# Shaping a minibinder against a bacterial helix-turn-helix regulator

The target is a bacterial helix-turn-helix transcriptional regulator: MGRARPRRRRAGGTLLAAAPAFAALGEPVRLHLVGRLCREGPLPVLRLAEDLPISRQAVSKHLDALAEAGLVVGERRGRERIWRLRPERLDEVRRHLDAIAAQWDQALARLRGLVEED

The starting design is a 71-residue minibinder: MKKELEKLLKEGEANKKKAMSVLKVVGEFLKDPENKDIEEELSAKIRDFRKSGGEWVDKYHKLLKKYAESQ

Predicted starting complex, target first:
Amino acid sequence: MGRARPRRRRAGGTLLAAAPAFAALGEPVRLHLVGRLCREGPLPVLRLAEDLPISRQAVSKHLDALAEAGLVVGERRGRERIWRLRPERLDEVRRHLDAIAAQWDQALARLRGLVEED
Amino acid sequence: MKKELEKLLKEGEANKKKAMSVLKVVGEFLKDPENKDIEEELSAKIRDFRKSGGEWVDKYHKLLKKYAESQ
């Protein structure tokens, strides 16, 4: 019968904020870049830009955004930067989605309770 | 008020299904990252869920405040 929970557990206010990596993947170019790195391992920008209809500079900006989100890392190697995936961060995105689903369940349970009280 | 609560509840259940769909497509993407149809599907589902989920969260907070004030 201990169903009462502290009100500090706010489901709604944090539902989407905990996943910067998830937000970064809302761009098809960025998913493409992640997919290339997942399959082929570390690659320079020139190789990553080969099959995209955008400039190498634009590809670099997408890679910088993925790096800010923690999904990739670039390392200088001579005159070029080699990009690689941080595979543990993709698992973190899945875990964030699971946490979001659990928080959503909490909010829905509260709404059901209010419907039943009326 | 009960009708507003029921409507929001149904919308929230639909948004949770969207979240589960994103999880499923993430799994498909990881198995077949060369498939450009999956890339487009996943990015679109991510954007859609973030938009509709954000809108729902705003509605949820507003409705709960309205409900508390009517008590």

The site has two main parts. One runs from target L15 to E40 and includes the nonpolar F22, L25 and L31, along with G26, P28 and H32. The other is a helical stretch from target L90 to V115, where W104 and a row of leucines lie among charged residues such as D105 and R112. Binder helix 1 mostly follows this stretch, while helix 2 reaches across both parts.

All structures and binding effects described here are computed, not measured. Each variant is built on the baseline, meaning the best design so far, and compared with it.

## Along the target helix that carries W104

The first variant combines two edits in helix 1, K2R and K16D, and predicted binding goes down sharply. In the baseline, binder K2 rests against target V115, while binder K16 lies across target W104 and L108 and forms a salt bridge with D105. The variant cannot be placed reliably on the target, so its contacts are unknown. A short, negative aspartate would probably give up the packing and repel D105, but the effects of the two edits cannot be separated. Neither is kept.

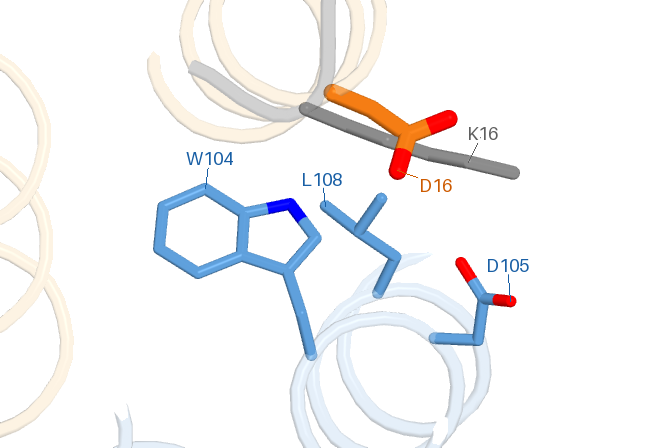
Binder K16D is shown with the old side chain in gray, the new one in orange, and target W104, D105 and L108 in blue. These views use one predicted model apiece and draw its polar contacts as dashes; a bond that most other predictions lack is treated as absent in the text.

The L5V variant should bind the target about as well as the baseline. Near the start of helix 1, binder L5 touches target L114, whereas the smaller valine meets L111 and V115. One nonpolar contact seems to substitute for another, and the baseline keeps its leucine.

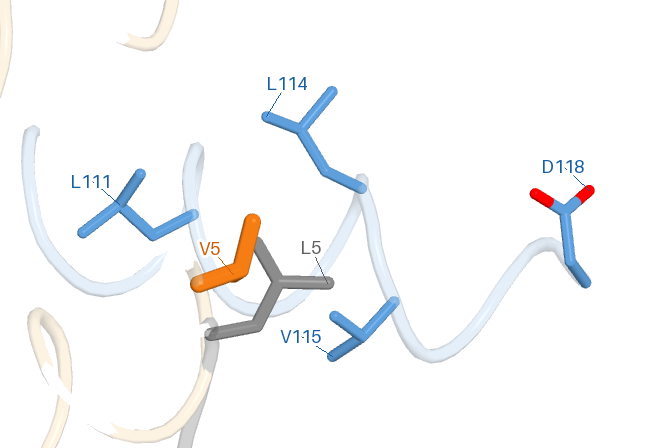
Binder L5V is shown beside target L111, L114, V115 and D118.

For Y60L, the predicted binding outlook is strongly negative. Binder Y60, in helix 2, sits against target G12, A107 and L111, and with leucine there, no dependable model of the complex emerges. Small residues such as glycine and alanine leave room for a broad ring, which a shorter, branched side chain may be unable to replace. The tyrosine stays.

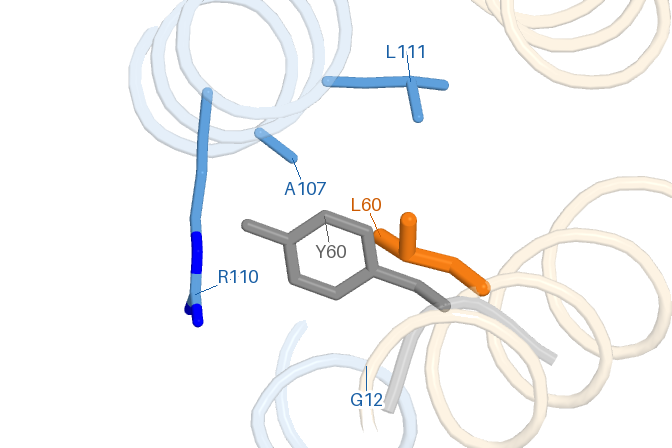
Binder Y60L is shown with target G12, A107, R110 and L111.

## Around target F22 and W104

With K2A and I46M together, modelled engagement of the target wanes. In helix 1, binder A2 gives up the lysine's contact with target V115 and only grazes D118. In helix 2, binder M46 keeps the isoleucine's contacts with target F22 and L25 but loses G26. Binder E39 gains a hydrogen bond to the backbone of target H32, apparently too little to compensate. Either edit could be responsible, and both are dropped.

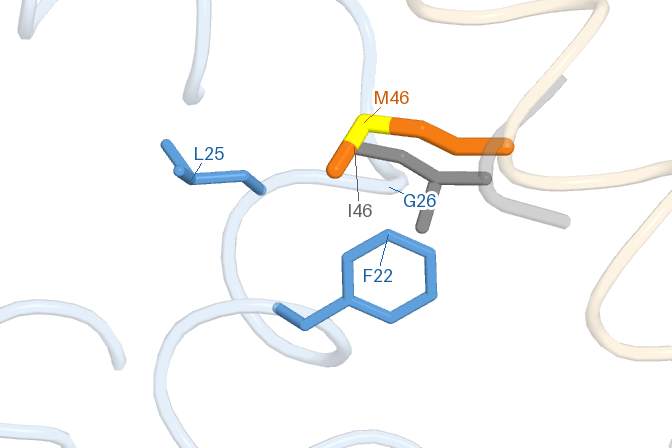
Binder I46M is shown against target F22, L25 and G26.

The N15Y variant, set against the baseline, is predicted to be a weaker binder. Both asparagine and tyrosine touch target W104 from this helix 1 position, but the variant loses the hydrogen bond between the backbone of binder G12 and W104. Binder S43 also parts from target P28, and binder F49 from target F22. The larger ring may shift how the whole binder sits, so N15 is retained.

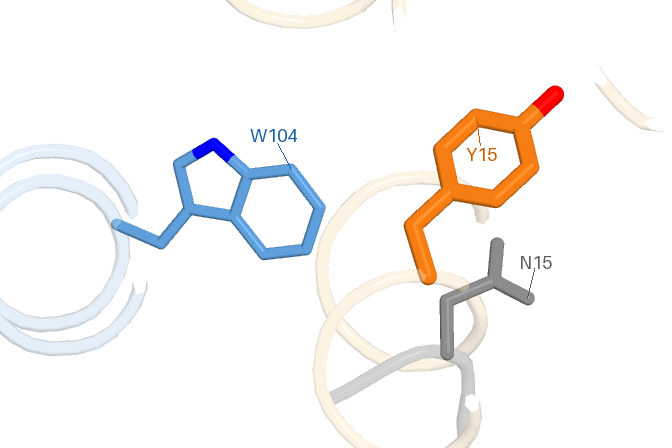
Binder N15Y is shown next to target W104.

## Facing target L31 and H32

Following E39M, the target is expected to be bound about as well as by the baseline. Binder E39, early in helix 2, touches target H32. Methionine reaches both L31 and H32, while binder H61 loses its contact with target G12. Removing the charge and adding nonpolar surface seems to bring no net benefit, and the edit is set aside.

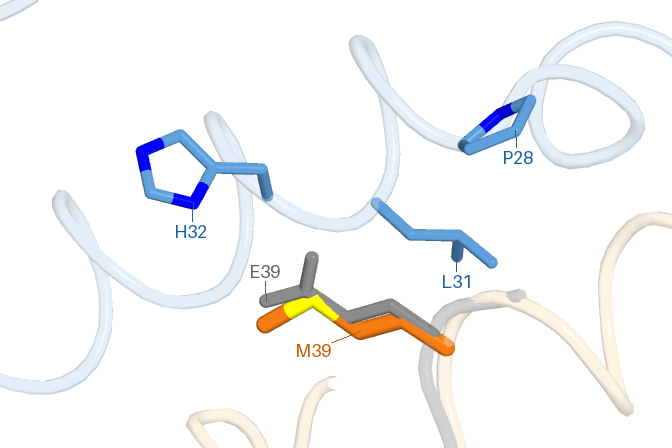
Binder E39M is shown with target P28, L31 and H32.

With E39Q, computed binding goes up by a large margin. Glutamine also extends the glutamate's contact with target H32 to include L31, and binder H61 again leaves target G12. In addition, binder E40 now meets target P28.

Methionine is also uncharged and reaches the same two residues, so neither feature is enough to explain the gain. A plausible reading is that a neutral amide, able to donate and accept hydrogen bonds, suits the neighboring histidine better. The new P28 contact may also help. E39Q is carried into the baseline.

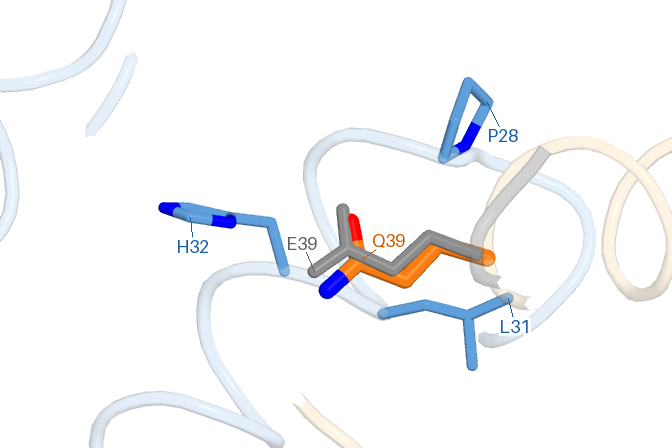
Binder E39Q is shown with target P28, L31 and H32.

## Near target A101 and the F22 patch

The M20V variant should bind about as tightly as the new baseline. Binder M20, in helix 1, only brushes target A101, and valine makes no lasting contact with the target. Elsewhere, binder V57 picks up target G13. There seems to be little to lose at so marginal a position, and M20 remains.

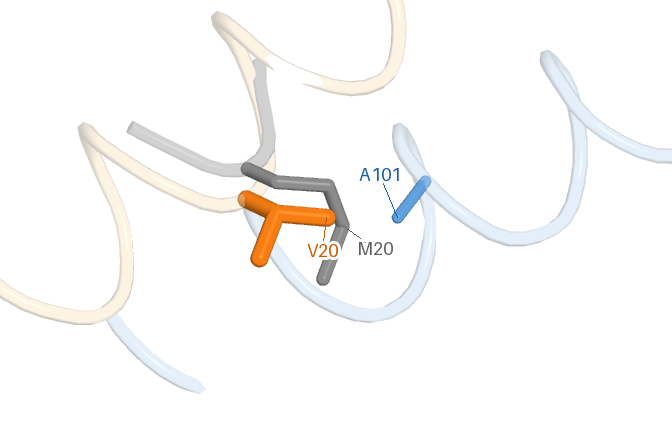
Binder M20V is shown near target A101.

The computed binding outlook for I46R is negative. Binder I46 fits against target F22, L25 and G26. Arginine trades L25 for A23 and forms hydrogen bonds to the backbone of F22 and A23.

Contacts also shift farther away. Binder M20 and L23 gain target A101 and binder P33 gains target C38, while binder K16 loses its packing against target D105 and binder Q39 its packing against target H32. The new hydrogen bonds may not repay the cost of putting a charge on a nonpolar patch and disturbing Q39. Isoleucine is kept.

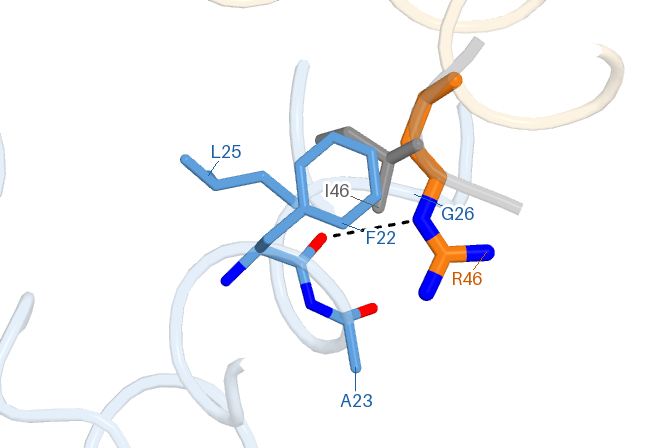
Binder I46R is shown against target F22, A23, L25 and G26.

Predicted engagement of the target by the R50V variant is essentially unchanged. One turn farther along helix 2, binder R50 touches target F22 and A23, and valine keeps only F22. This suggests that neither the positive charge nor the A23 contact contributes much. The edit is not adopted.

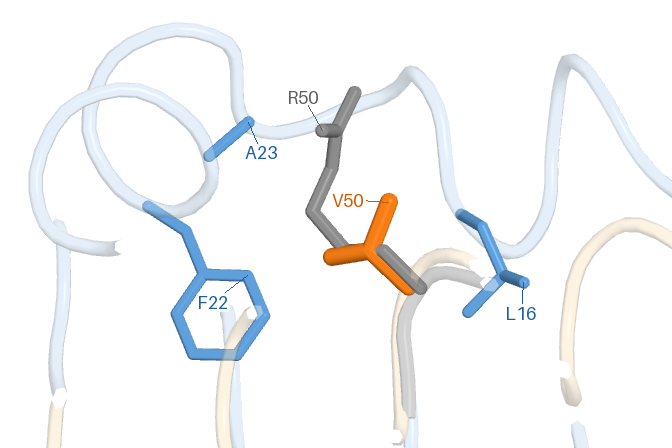
Binder R50V is shown with target L16, F22 and A23.

## Beside target L114 and V115

Set against the baseline, the L5F variant is modelled as a roughly equivalent binder. Phenylalanine rests on target L114 just as binder L5 does. Valine, leucine and phenylalanine all fare alike here, so the position appears tolerant of nonpolar side chains of different sizes. L5 stays.

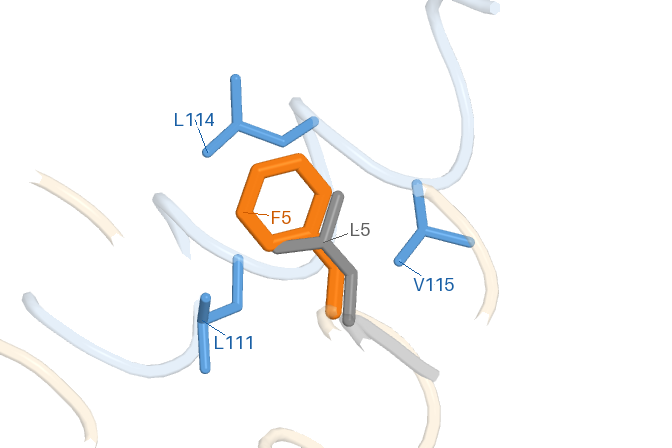
Binder L5F is shown beside target L111, L114 and V115.

Following E6K, predicted binding is about the same as for the baseline. In helix 1, both glutamate and lysine lean on target V115, and in the variant binder K2 adds a hydrogen bond to the V115 backbone. The contact at position 6 probably uses the carbon stem of the side chain, which would explain why reversing the charge matters so little. E6 is retained.

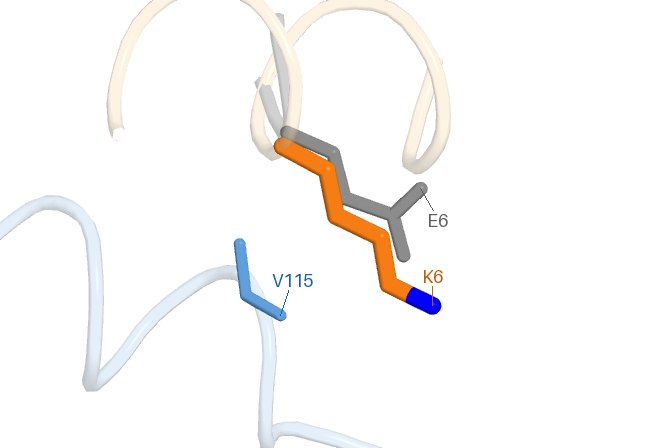
Binder E6K is shown next to target V115.

## From target P28 across to the leucine-rich helix

With L23I and S43A together, predicted binding goes up. In helix 1, binder I23 touches target L97 as the leucine does. In helix 2, binder A43 lies against target G26, E27 and P28, the same residues that serine meets in the current baseline.

The contacts therefore do not explain the gain. Alanine favors a helix more than serine does and has no hydroxyl to bury, and isoleucine may fit L97 differently, but neither edit is tested alone. Both enter the baseline.

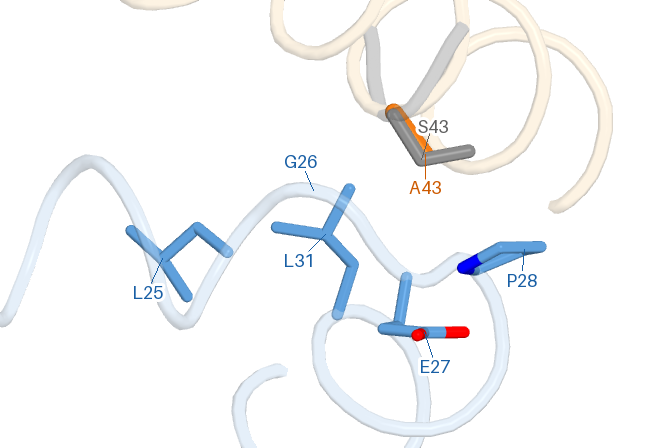
Binder S43A is shown with target L25, G26, E27, P28 and L31.

The L64Q variant should bind the target less tightly than this baseline. Binder L64, late in helix 2, lies against target R110, which glutamine hardly reaches. Arginine has a carbon stem beneath its charged tip, and leucine probably covers that surface better than a polar amide can. The leucine is kept.

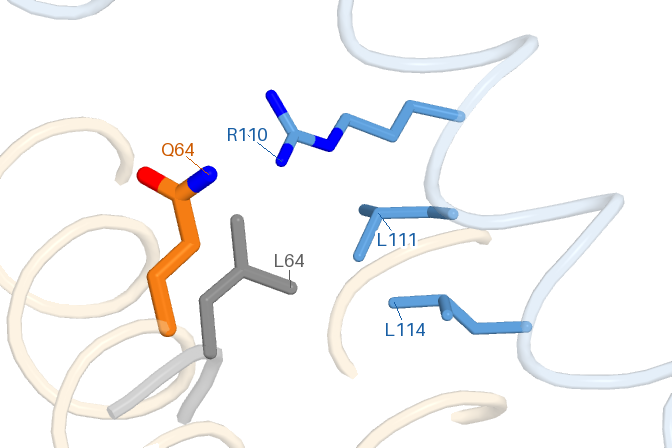
Binder L64Q is shown with target R110, L111 and L114.

When E6K is made on the updated baseline, its computed binding outlook is neutral. Binder position 6 keeps its contact with target V115. Binder K2 gains hydrogen bonds to the backbone of target V115 and E117, and binder E34 forms a salt bridge with target R36. Such polar links at the rim probably compete with water and add little. The edit is again left out.

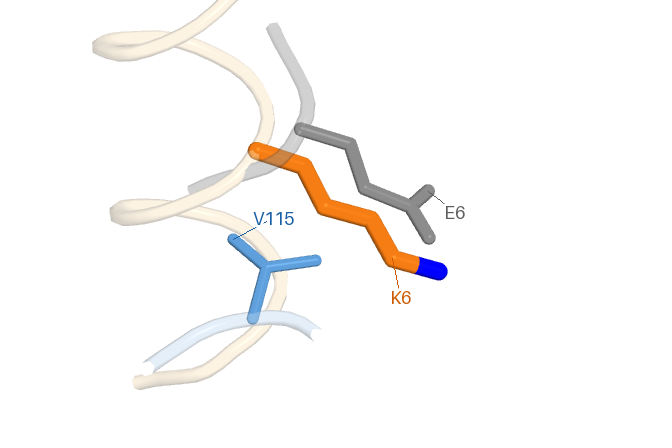
Binder E6K is shown beside target V115.

With A19L, modelled engagement of the target intensifies. Binder A19, in helix 1, has no consistent contact with the target, whereas leucine reaches target I100 and A101. Its neighbors adjust. Binder E13 gains target L108, binder K16 gains packing against target A101 while losing it against D105 and L108, and binder V22 leaves target L97. The likely explanation is that leucine fills a nonpolar gap that alanine is too short to span. A19L joins the baseline.

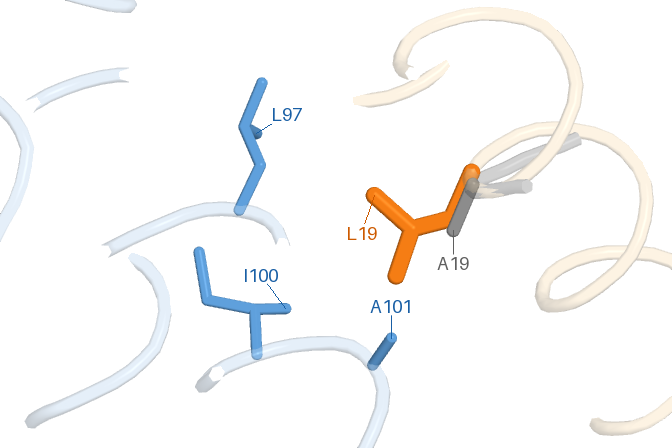
Binder A19L is shown with target L97, I100 and A101.

The Y67M variant, set against that baseline, is predicted to be a comparable binder. Near the end of helix 2, binder Y67 touches target L114 and forms a hydrogen bond with E117. Methionine keeps only the L114 contact, which suggests that the hydrogen bond is dispensable. The baseline keeps Y67.

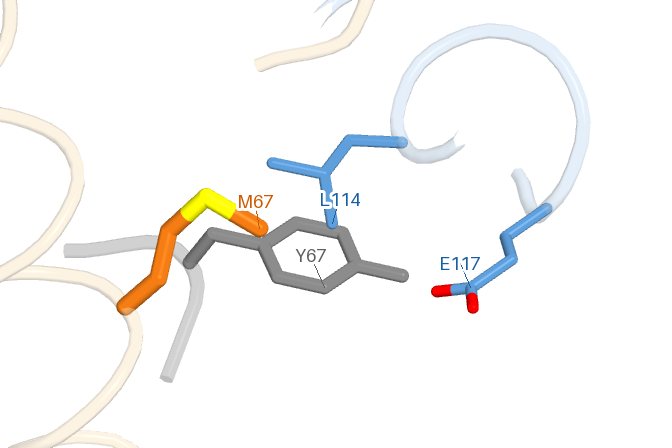
Binder Y67M is shown near target L114 and E117.

Following E6K and V22L together, the target is expected to be bound about as well as by the baseline. Both helix 1 positions keep their partners, with binder K6 on target V115 and binder L22 on target F22. Binder K2 again bonds to the V115 backbone, while binder L30 and L64 lose target R94 and R110, respectively. Since E6K alone is neutral on earlier baselines, V22L probably has little net effect either. Neither is carried forward.

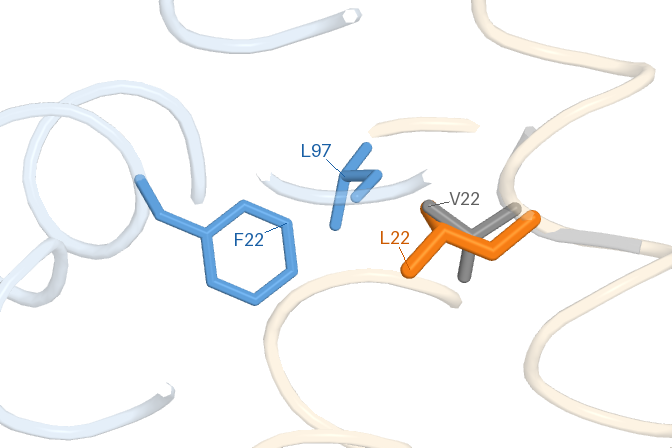
Binder V22L is shown with target F22 and L97.

## The whole interface

The best design carries A19L, L23I, E39Q and S43A, and is predicted to bind far better than the start, with a confidently modelled interface.

Its sequence is: MKKELEKLLKEGEANKKKLMSVIKVVGEFLKDPENKDIQEELAAKIRDFRKSGGEWVDKYHKLLKKYAESQ

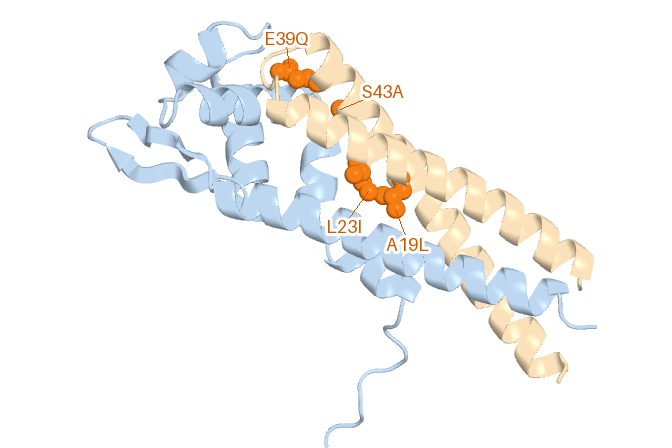
The final complex is shown with the target in pale blue, the binder in pale orange, and the side chains that differ from the start as orange spheres.

The predictions favor a binder that covers the target's leucine-rich helix with nonpolar side chains. They support leucine at binder position 19 against target I100 and A101, tyrosine at 60 against A107 and L111, and leucine at 64 against R110. Binder L8, L9, F49 and W56 also line this surface, although no variant tests them. Near target W104, the favored design keeps the compact binder N15, the backbone hydrogen bond from binder G12, and the salt bridge from binder K16 to target D105.

On the other part of the site, the clearest preference is for glutamine at binder position 39, which forms a hydrogen bond with target H32 in the final model. Isoleucine at binder 46 suits the patch of target F22, L25 and G26. Binder A43 and I23 are favored as a pair. Binder positions 5, 6, 20, 50 and 67, and probably 22, tolerate the replacements tried.

The predictions argue against tyrosine at binder position 15, arginine at 46, leucine at 60 and glutamine at 64. They also disfavor the pairs K2R with K16D and K2A with I46M. Overall, they reward well-fitted nonpolar packing and a neutral amide beside target H32 more than extra hydrogen bonds or salt bridges at the rim.